How does a binder grip a surface that mixes charge with grease? The site here, on 50S ribosomal protein L30 from Candidatus Woesearchaeota, is largely helical, with lysines and glutamates set among leucines and a valine. A partner must cover the nonpolar side chains while compensating any charge it cuts off from water.

The target sequence: MAKKKEISEELKLLKEKVKDGKAILGTERVLKQLRLGNLDRIFLASNCPSEVKKDLTINAGLVGATLIDLELSNEELGVLCKKNFFITVLGIVKE

The starting binder, a nanobody of 113 residues: EVQLVESGGGVVQPGGSLRLSCVASRIIENLQDIAWYRQTPGNQRDWLATIDDEGDTQYADSVKGRFTVSRDNAKNTVYLQMNSLRPEDTALYYCRDLINGYWGQGTLVTVSS

Predicted structure:
């Protein structure tokens, strides 16, 4: 899939933003900031529940934030971000 | 198509050691963040350890102190050194590049008295 290289670049950006303290972790926290228009993009783990994904998709569309579906599970996303918990949803704050 | 290739599995006695290797099947992409997993029949894969592109490591509590992950960027290879092996470490061991999205086919480790 030609999109594989684009997703790799997004994951590298995600790692950088988590290190810099510019990421919001967790479904409820992301949804709150998304509704306020404070997020540039959001990342969803591959096992994000369908109801959560629907809600985030609607809200992202309303505020113009980019939604990115990952192939990583919530466990793997937690590992990538060096957290001892699972991350189902992650958002990047606007500059 | 690029795949990861694990090697170094085998049969060892309890208390023994093995070193597993993880390489790309083609030499055209650098390994990024590599995570090691293991799996026993009928169970989900268990995360063991990760080494990032800067060499920072993390370990599951179950293997901390016994397993060490390392990398040799010149050889584009990641290693898992497994010491003080126990029968419950018997499993199929996989590596995964979390950034590039590659998996390996696995290498079997059997710890048998």
């Amino acid at each position: 899939m030609a999109k594989k290289k684009e997703i790799s670049e997004e994951l590298k950006l995600l790692k950088e933003k988590v290190k810099d303290g510019k990421a919001i972790l967790g479904t409820e926290r992301v949804l709150k900031q998304l509704r306020l228009g404070n997020l540039d993009r959001i990342f969803l783990a591959s096992n994000c529940p369908s109801e959560v994904k629907k809600d985030l998709t609607i809200n992202a569309g309303l505020v113009g934030a980019t939604l990115i579906d990952l192939e990583l599970s919530n466990e793997e996303l937690g590992v990538l971000c060096k957290k001892n918990f699972f991350i189902t949803v992650l958002g990047i704050v606007k500059e | 198509e690029v795949q990861l290739v694990e090697s170094g599995g085998g049969v060892v006695q309890p208390g023994g050691s093995l070193r597993l290797s993880c390489v790309a099947s083609r030499i055209i992409e650098n390994l990024q963040d590599i995570a090691w997993y293991r799996q026993t029949p009928g169970n989900q894969r268990d995360w063991l350890a990760t080494i990032d592109d800067e060499g920072d490591t993390q370990y599951a509590d179950s293997v901390k102190g016994r397993f060490t992950v390392s990398r040799d960027n010149a050889k584009n290879t990641v290693y898992l050194q497994m010491n003080s092996l126990r029968p419950e470490d018997t499993a199929l061991y996989y590596c995964r590049d979390l950034i590039n999205g590659y998996w390996g086919q696995g290498t079997l480790v059997t710890v048998s008295s």

Numbering is sequential along each chain, without antibody conventions. All structures here are computed, and every effect comes from how a prediction model scores the interface, with nothing measured. Each design is compared with the template, the best sequence up to that point. Replacements are always in the binder.

What does Leu98Asn do in the binder's CDR3 loop?

Result: It is expected to reduce affinity sharply. Leu98 rests against target Leu80, whereas with asparagine the model cannot place the binder reliably. A polar amide is probably a poor partner for this hydrocarbon surface.

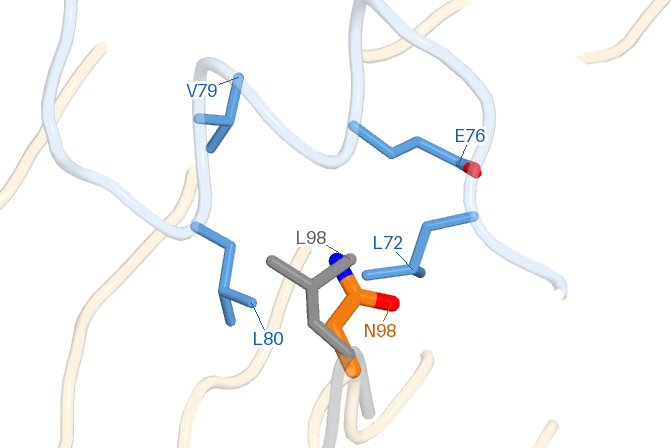
Leu98Asn near target Leu72, Glu76, Val79 and Leu80, with the old side chain gray, the new one orange and the target's residues blue. Dashes in these pictures mark polar contacts in a single prediction; the text follows the consensus of the predictions, so the two can differ.

How does Asp33Glu, a longer acid in CDR1, fare?

Result: The design is far inferior by the score. Like aspartate, glutamate forms a salt bridge with target Lys15 and touches Leu80. Binder Asn100 gains a hydrogen bond to target Ser8, but Leu98 loses target Leu80 and Ile99 loses Lys15. The extra methylene may unsettle the neighbouring CDR3 contacts.

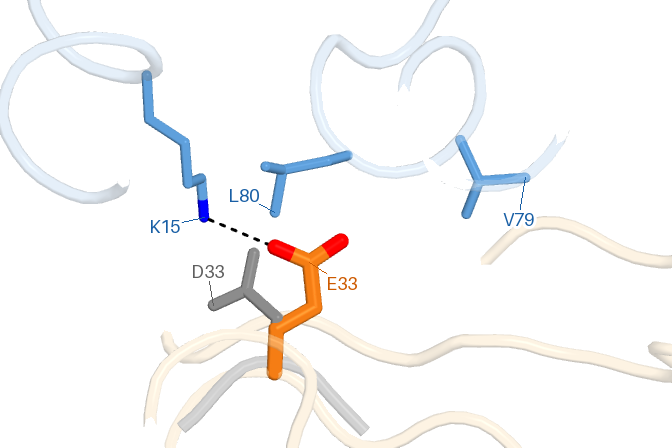
Asp33Glu beside target Lys15, Val79 and Leu80.

What follows from Arg96His, at the base of CDR3?

Result: This design is predicted to bind more tightly, and it becomes the template. Arginine makes a salt bridge with target Glu76, while histidine only grazes Glu76 and Leu72. However, the binder's framework Tyr37 now lies against target Glu75 and hydrogen-bonds to it. The smaller side chain may let that face settle, repaying the lost ion pair.

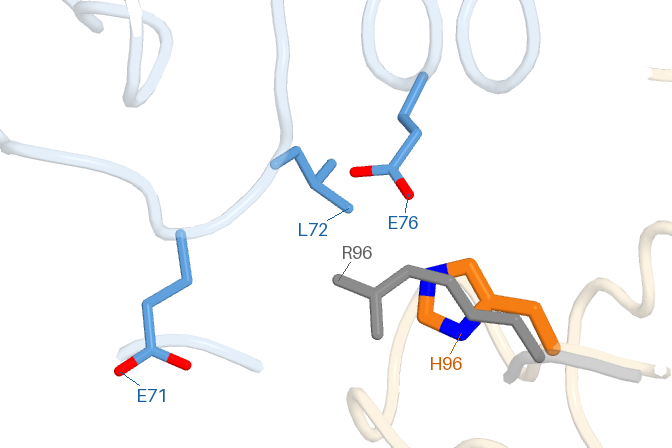
Arg96His with target Glu71, Leu72 and Glu76.

With His96 in place, what does Asn100Arg do in CDR3?

Result: Binding is much less likely, by the model. Asparagine skims target Lys4 and Ser8; arginine brings a positive charge close to target Lys12, and binder Ile99 loses target Leu80. Repulsion between like charges is a plausible cause.

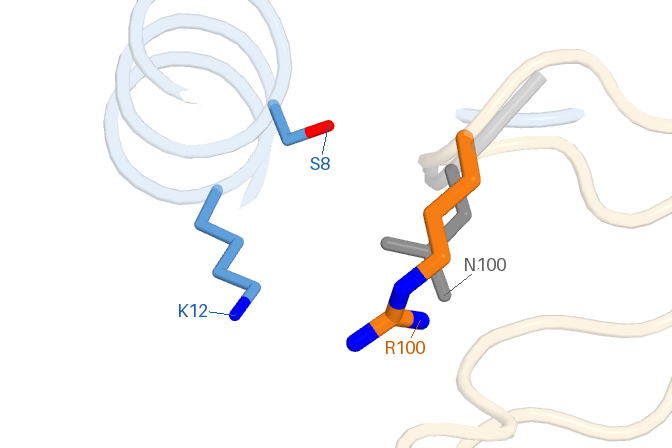
Asn100Arg near target Ser8 and Lys12.

And Ala35Gly, which removes a methyl group from CDR1?

Result: The model predicts weaker binding. Alanine brushes target Val79, and glycine keeps no lasting contact. Binder Tyr37 also leaves target Glu75 to hydrogen-bond with Glu76, so the methyl may help set how the two surfaces align.

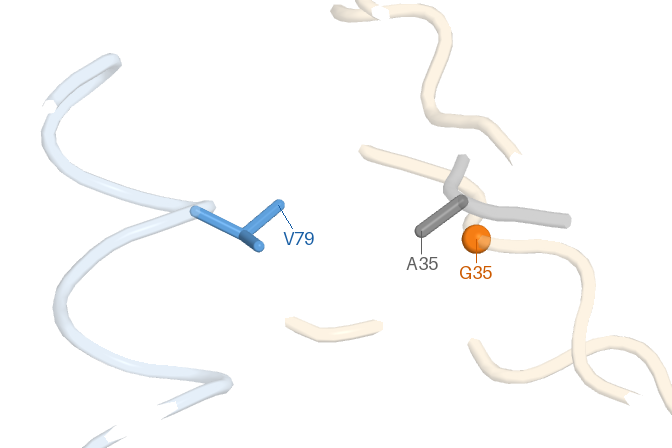
Ala35Gly opposite target Val79.

How does Ile99Leu, a swap of isomers in CDR3, compare?

Result: A large drop in affinity is expected. Isoleucine nestles among target Ser8, Leu11, Lys12 and Leu80, with a backbone hydrogen bond to Ser8. Leucine keeps the other contacts but loses Ser8 entirely, although binder Leu98 gains target Val79. Branching at the beta carbon may help hold the backbone in position for that bond.

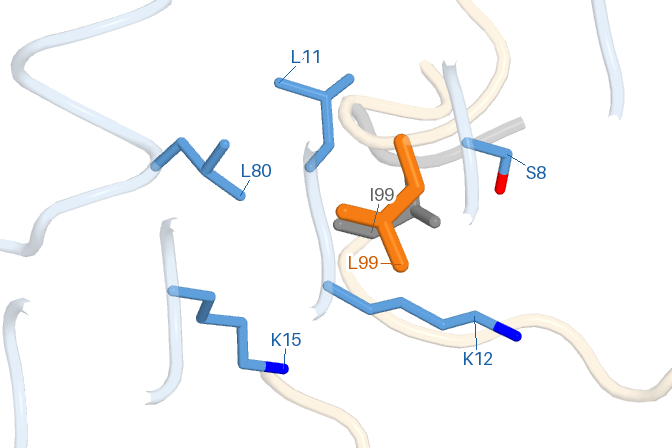
Ile99Leu among target Ser8, Leu11, Lys12, Lys15 and Leu80.

What happens with Ala35Thr, adding a branch and a hydroxyl in CDR1?

Result: By the score, it is inferior. Threonine touches target Val79 as lightly as alanine does. Binder Tyr37 again moves from target Glu75 to Glu76, which Leu98 now also contacts, and binder Glu54 loses its salt bridge with target Lys19. The cost seems to lie in these wider shifts.

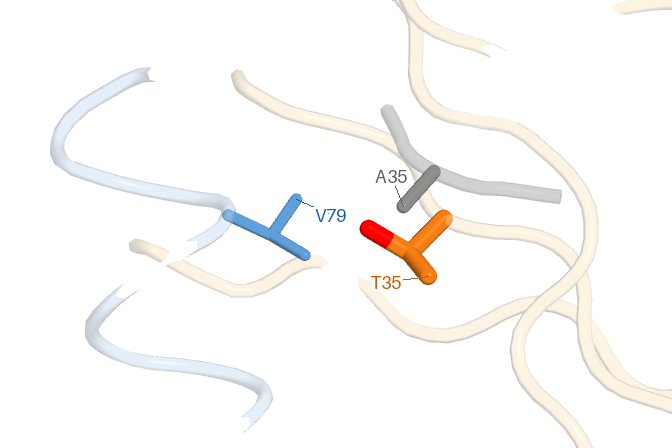
Ala35Thr opposite target Val79.

What does the aromatic ring of Ile99Phe bring to CDR3?

Result: The design is predicted to bind far more weakly. Phenylalanine retains isoleucine's neighbours and reaches target Lys15 too, but the backbone hydrogen bond to target Ser8 disappears. Leucine also loses it, suggesting that the right shape matters more here than added nonpolar surface.

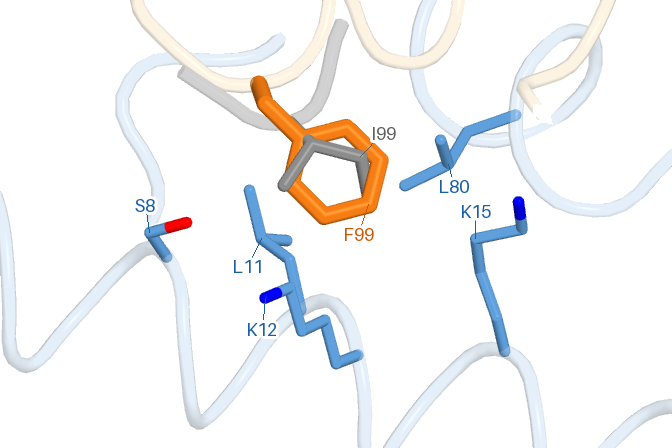
Ile99Phe among target Ser8, Leu11, Lys12, Lys15 and Leu80.

What is the effect of reversing a CDR1 charge with Asp33Lys?

Result: The model finds binding much less likely. Aspartate pairs with target Lys15 and touches Leu80; the lysine design has no dependable bound arrangement. Presumably an attraction to Lys15 has become a repulsion.

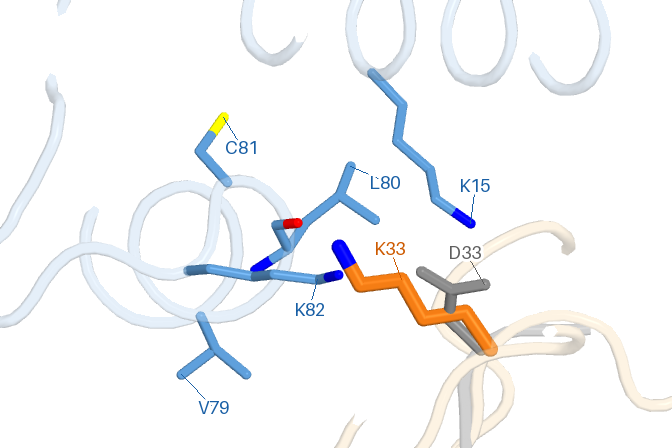
Asp33Lys, overlaid on the template's pose, with target Lys15, Val79, Leu80, Cys81 and Lys82.

And Asp33Thr, which makes that position neutral?

Result: This replacement is expected to reduce affinity. Threonine keeps target Leu80 but gives up the salt bridge with Lys15, which binder Asp52 now touches. Binder Tyr37 shifts from target Glu75 to Glu76. Since threonine costs less than glutamate did against its own template, length seems to matter here as well as charge.

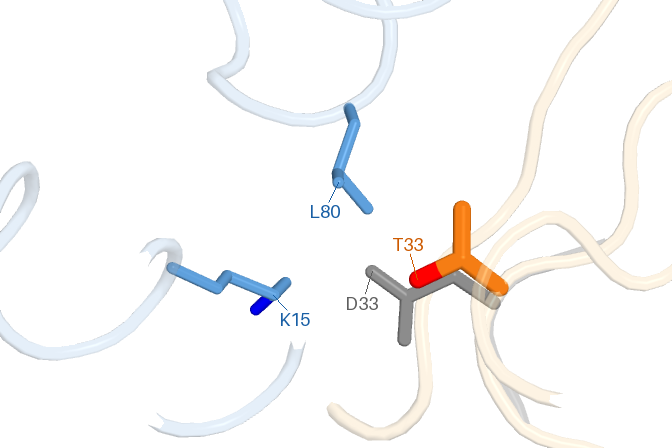
Asp33Thr beside target Lys15 and Leu80.

How does Ala35Trp, a bulky ring system in CDR1, perform?

Result: Predicted binding is weaker. Where alanine just reaches target Val79, tryptophan spreads over Glu76, Val79 and Leu80, and binder Gln58 gains a hydrogen bond to the target's Val79 backbone. Yet binder Asp33 loses target Leu80, and Tyr37 trades target Glu75 for Glu76. Smaller and larger residues alike displace Tyr37, which suggests that alanine suits the template's alignment.

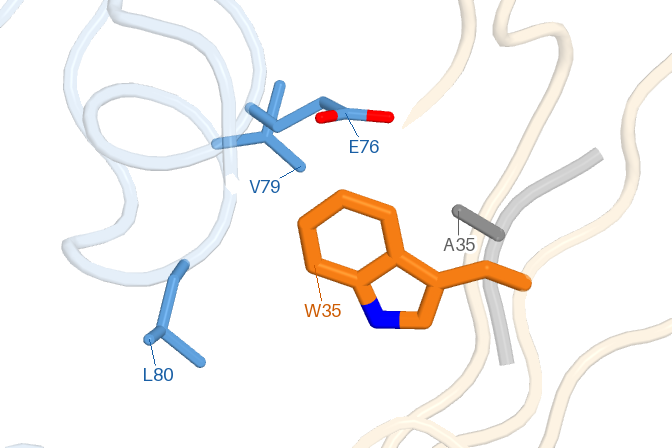
Ala35Trp with target Glu76, Val79 and Leu80.

What does Leu98Phe do in CDR3?

Result: It is greatly inferior by the score. The ring extends leucine's contact with target Leu80 to Leu72, Glu76 and Val79. Meanwhile binder Asp33 loses target Leu80 and Tyr37 switches from target Glu75 to Glu76. The ring may gain its surface by displacing its neighbours.

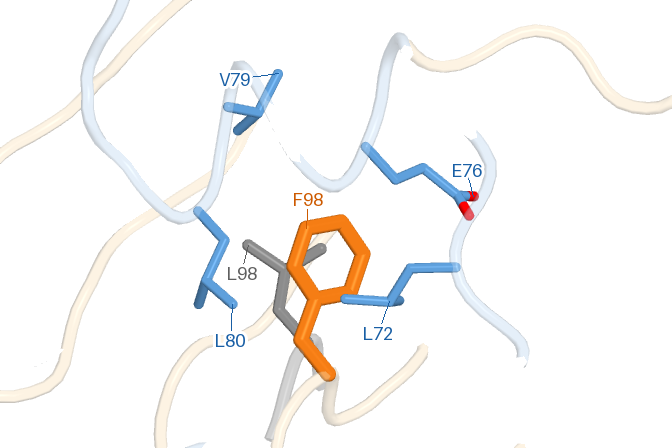
Leu98Phe with target Leu72, Glu76, Val79 and Leu80.

What about Glu54Ser, which removes a charge from CDR2?

Result: Expected affinity is essentially unchanged, and the template keeps Glu54. The salt bridge with target Lys19 goes, and serine finds no stable partner. This ion pair may be worth little, as is common when water competes for both charges.

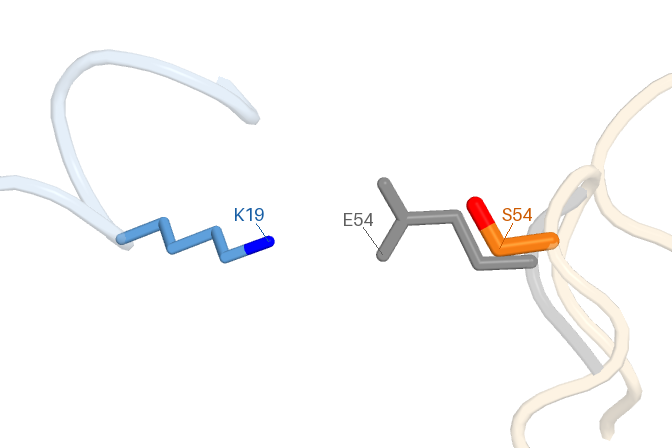
Glu54Ser near target Lys19.

How does Leu98Ile, moving a branch point in CDR3, turn out?

Result: Much weaker binding is predicted. Isoleucine keeps target Leu80 and adds Leu72, but binder Tyr37 loses its hold on target Glu75. With size and polarity unchanged, shape is the likely cause.

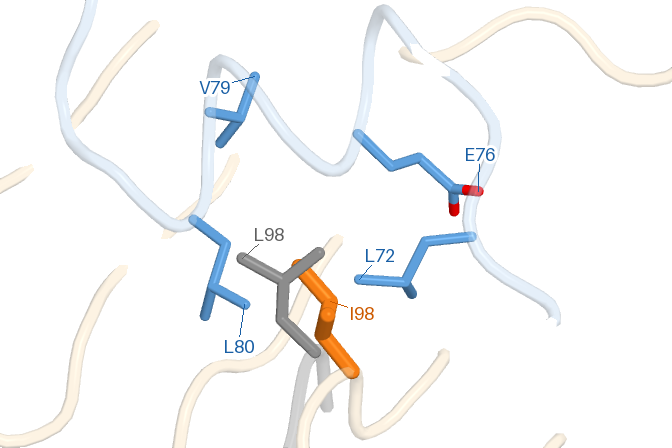
Leu98Ile with target Leu72, Glu76, Val79 and Leu80.

What comes of Ile99Asn, an amide in CDR3?

Result: By the model, this design is far less likely to bind. No trustworthy pose emerges, so there are no new contacts to read. Asparagine probably cannot replace isoleucine's nonpolar fit against target Leu11, Leu80 and the hydrocarbon stem of Lys12.

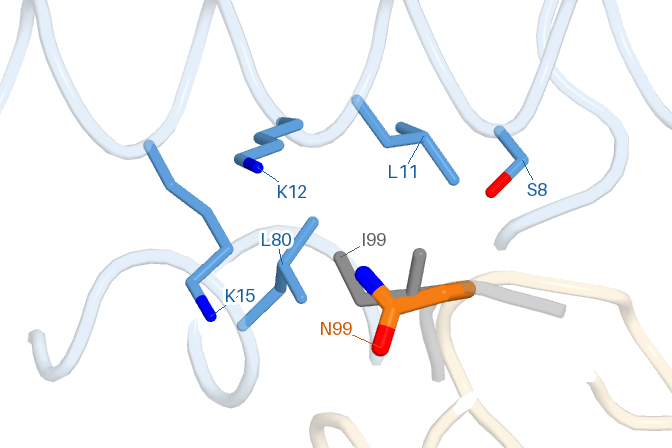
Ile99Asn with target Ser8, Leu11, Lys12, Lys15 and Leu80.

What does Tyr102Trp change at the end of CDR3?

Result: The score is about level, so Tyr102 stays. Tyrosine leans on target Lys4, while tryptophan makes no persistent contact. Binder Tyr37 fits less closely against target Glu75 but keeps its hydrogen bond. Neither lost contact appears to carry much weight.

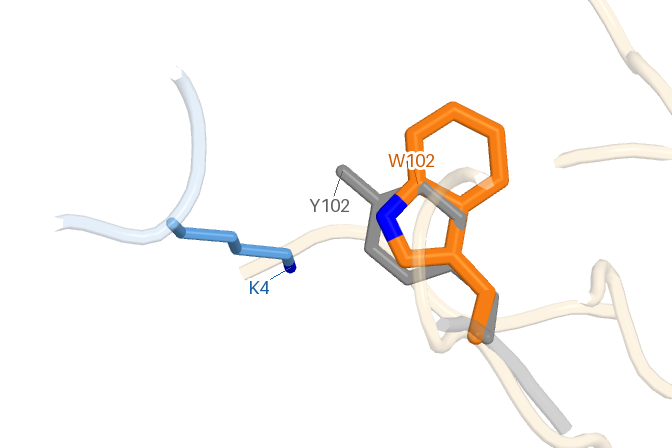
Tyr102Trp near target Lys4.

How does Leu98Tyr, a ring with a hydroxyl in CDR3, fare?

Result: It is expected to reduce affinity greatly. Like phenylalanine, tyrosine reaches beyond target Leu80 to Leu72, Glu76 and Val79. Binder Tyr37 moves from target Glu75 to Glu76, and Ile99 loses target Leu80. Again, added bulk seems to disturb the surrounding fit.

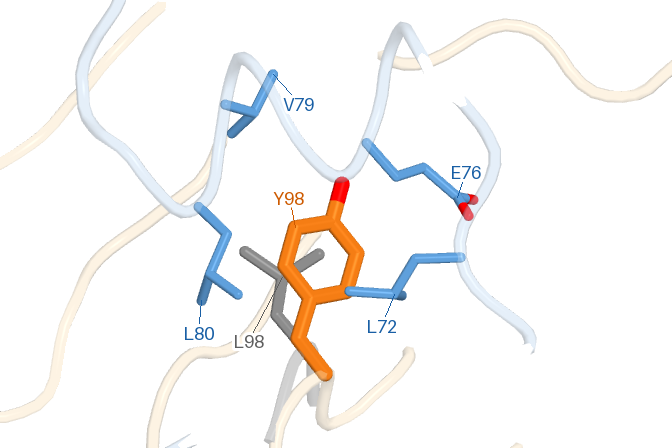
Leu98Tyr with target Leu72, Glu76, Val79 and Leu80.

And Leu98Arg, which puts a positive charge there?

Result: Binding becomes far less likely, by the model, which settles on no reliable complex. Although target Glu76 is nearby, a long, charged side chain probably cannot substitute for leucine's fit against target Leu80.

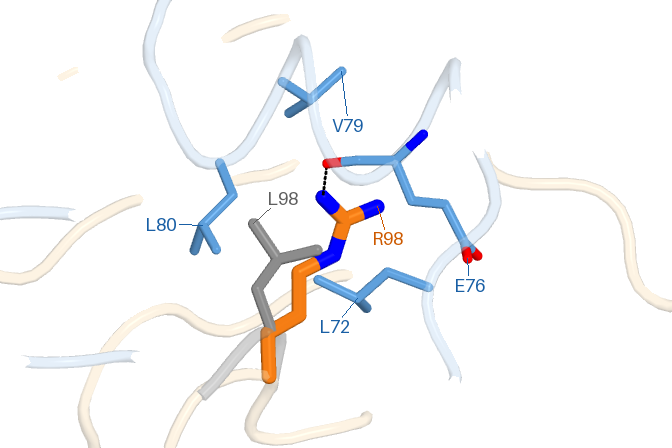
Leu98Arg with target Leu72, Glu76, Val79 and Leu80.

What happens when Gly101Tyr gives this CDR3 position a side chain?

Result: The replacement is expected to enhance affinity, and it is carried forward. Glycine hardly meets target Lys4. Tyrosine hydrogen-bonds to Lys4 through its own backbone, bonds to the backbone of target Glu71, and lies against Glu71 and Leu72. Binder His96 and Leu98 also close onto target Glu76. The ring appears to occupy unused space while leaving the established contacts intact.

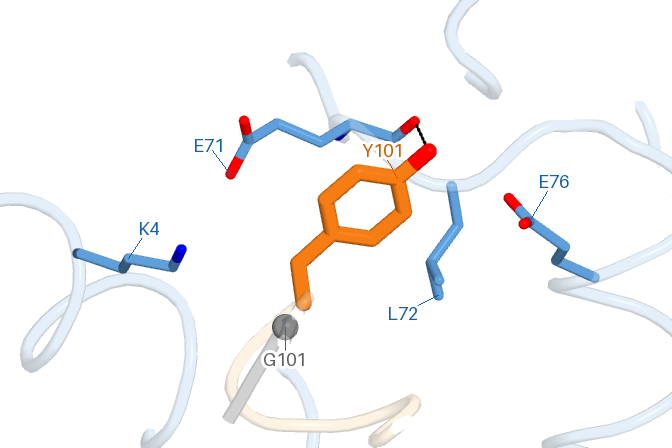
Gly101Tyr with target Lys4, Glu71, Leu72 and Glu76.

The best design overall is Arg96His/Gly101Tyr. It is predicted to bind far more tightly than the starting nanobody, and its interface is modelled with confidence.

Its sequence: EVQLVESGGGVVQPGGSLRLSCVASRIIENLQDIAWYRQTPGNQRDWLATIDDEGDTQYADSVKGRFTVSRDNAKNTVYLQMNSLRPEDTALYYCHDLINYYWGQGTLVTVSS

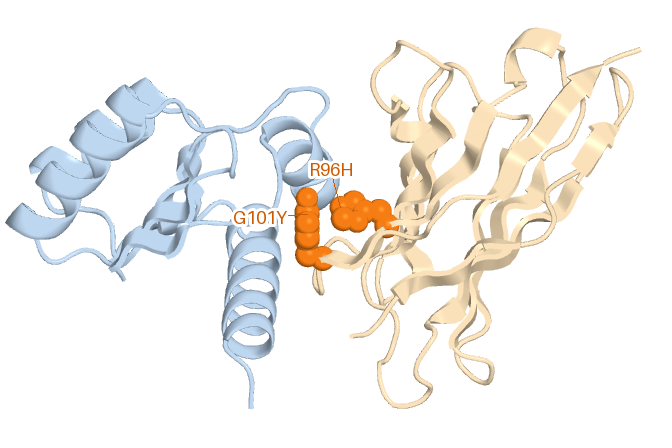
The whole final complex, with the target pale blue, the binder pale orange and the side chains that differ from the start as orange spheres.

What, then, does this target want? The predictions favor a precisely shaped nonpolar centre: binder Leu98 against target Leu80, and Ile99 against Leu11, Lys12 and Leu80 with its backbone bonded to Ser8. Beside it they favor a short acid at binder position 33 for target Lys15, alanine at 35, and histidine over arginine at 96, with Tyr37 hydrogen-bonded to target Glu75. Tyrosine at binder position 101 extends the interface to target Glu71 and Leu72.

Binder Glu54 and Tyr102 each tolerate the replacement tried. Other modelled contacts, including binder Asp52 and Asp56 with target Lys82 and Asp53 with Lys15, remain untested. The predictions argue against positive charge at binder positions 33 and 100, against polar groups, rings or even isomers at 98 and 99, and against gaining contacts at the expense of those already in place.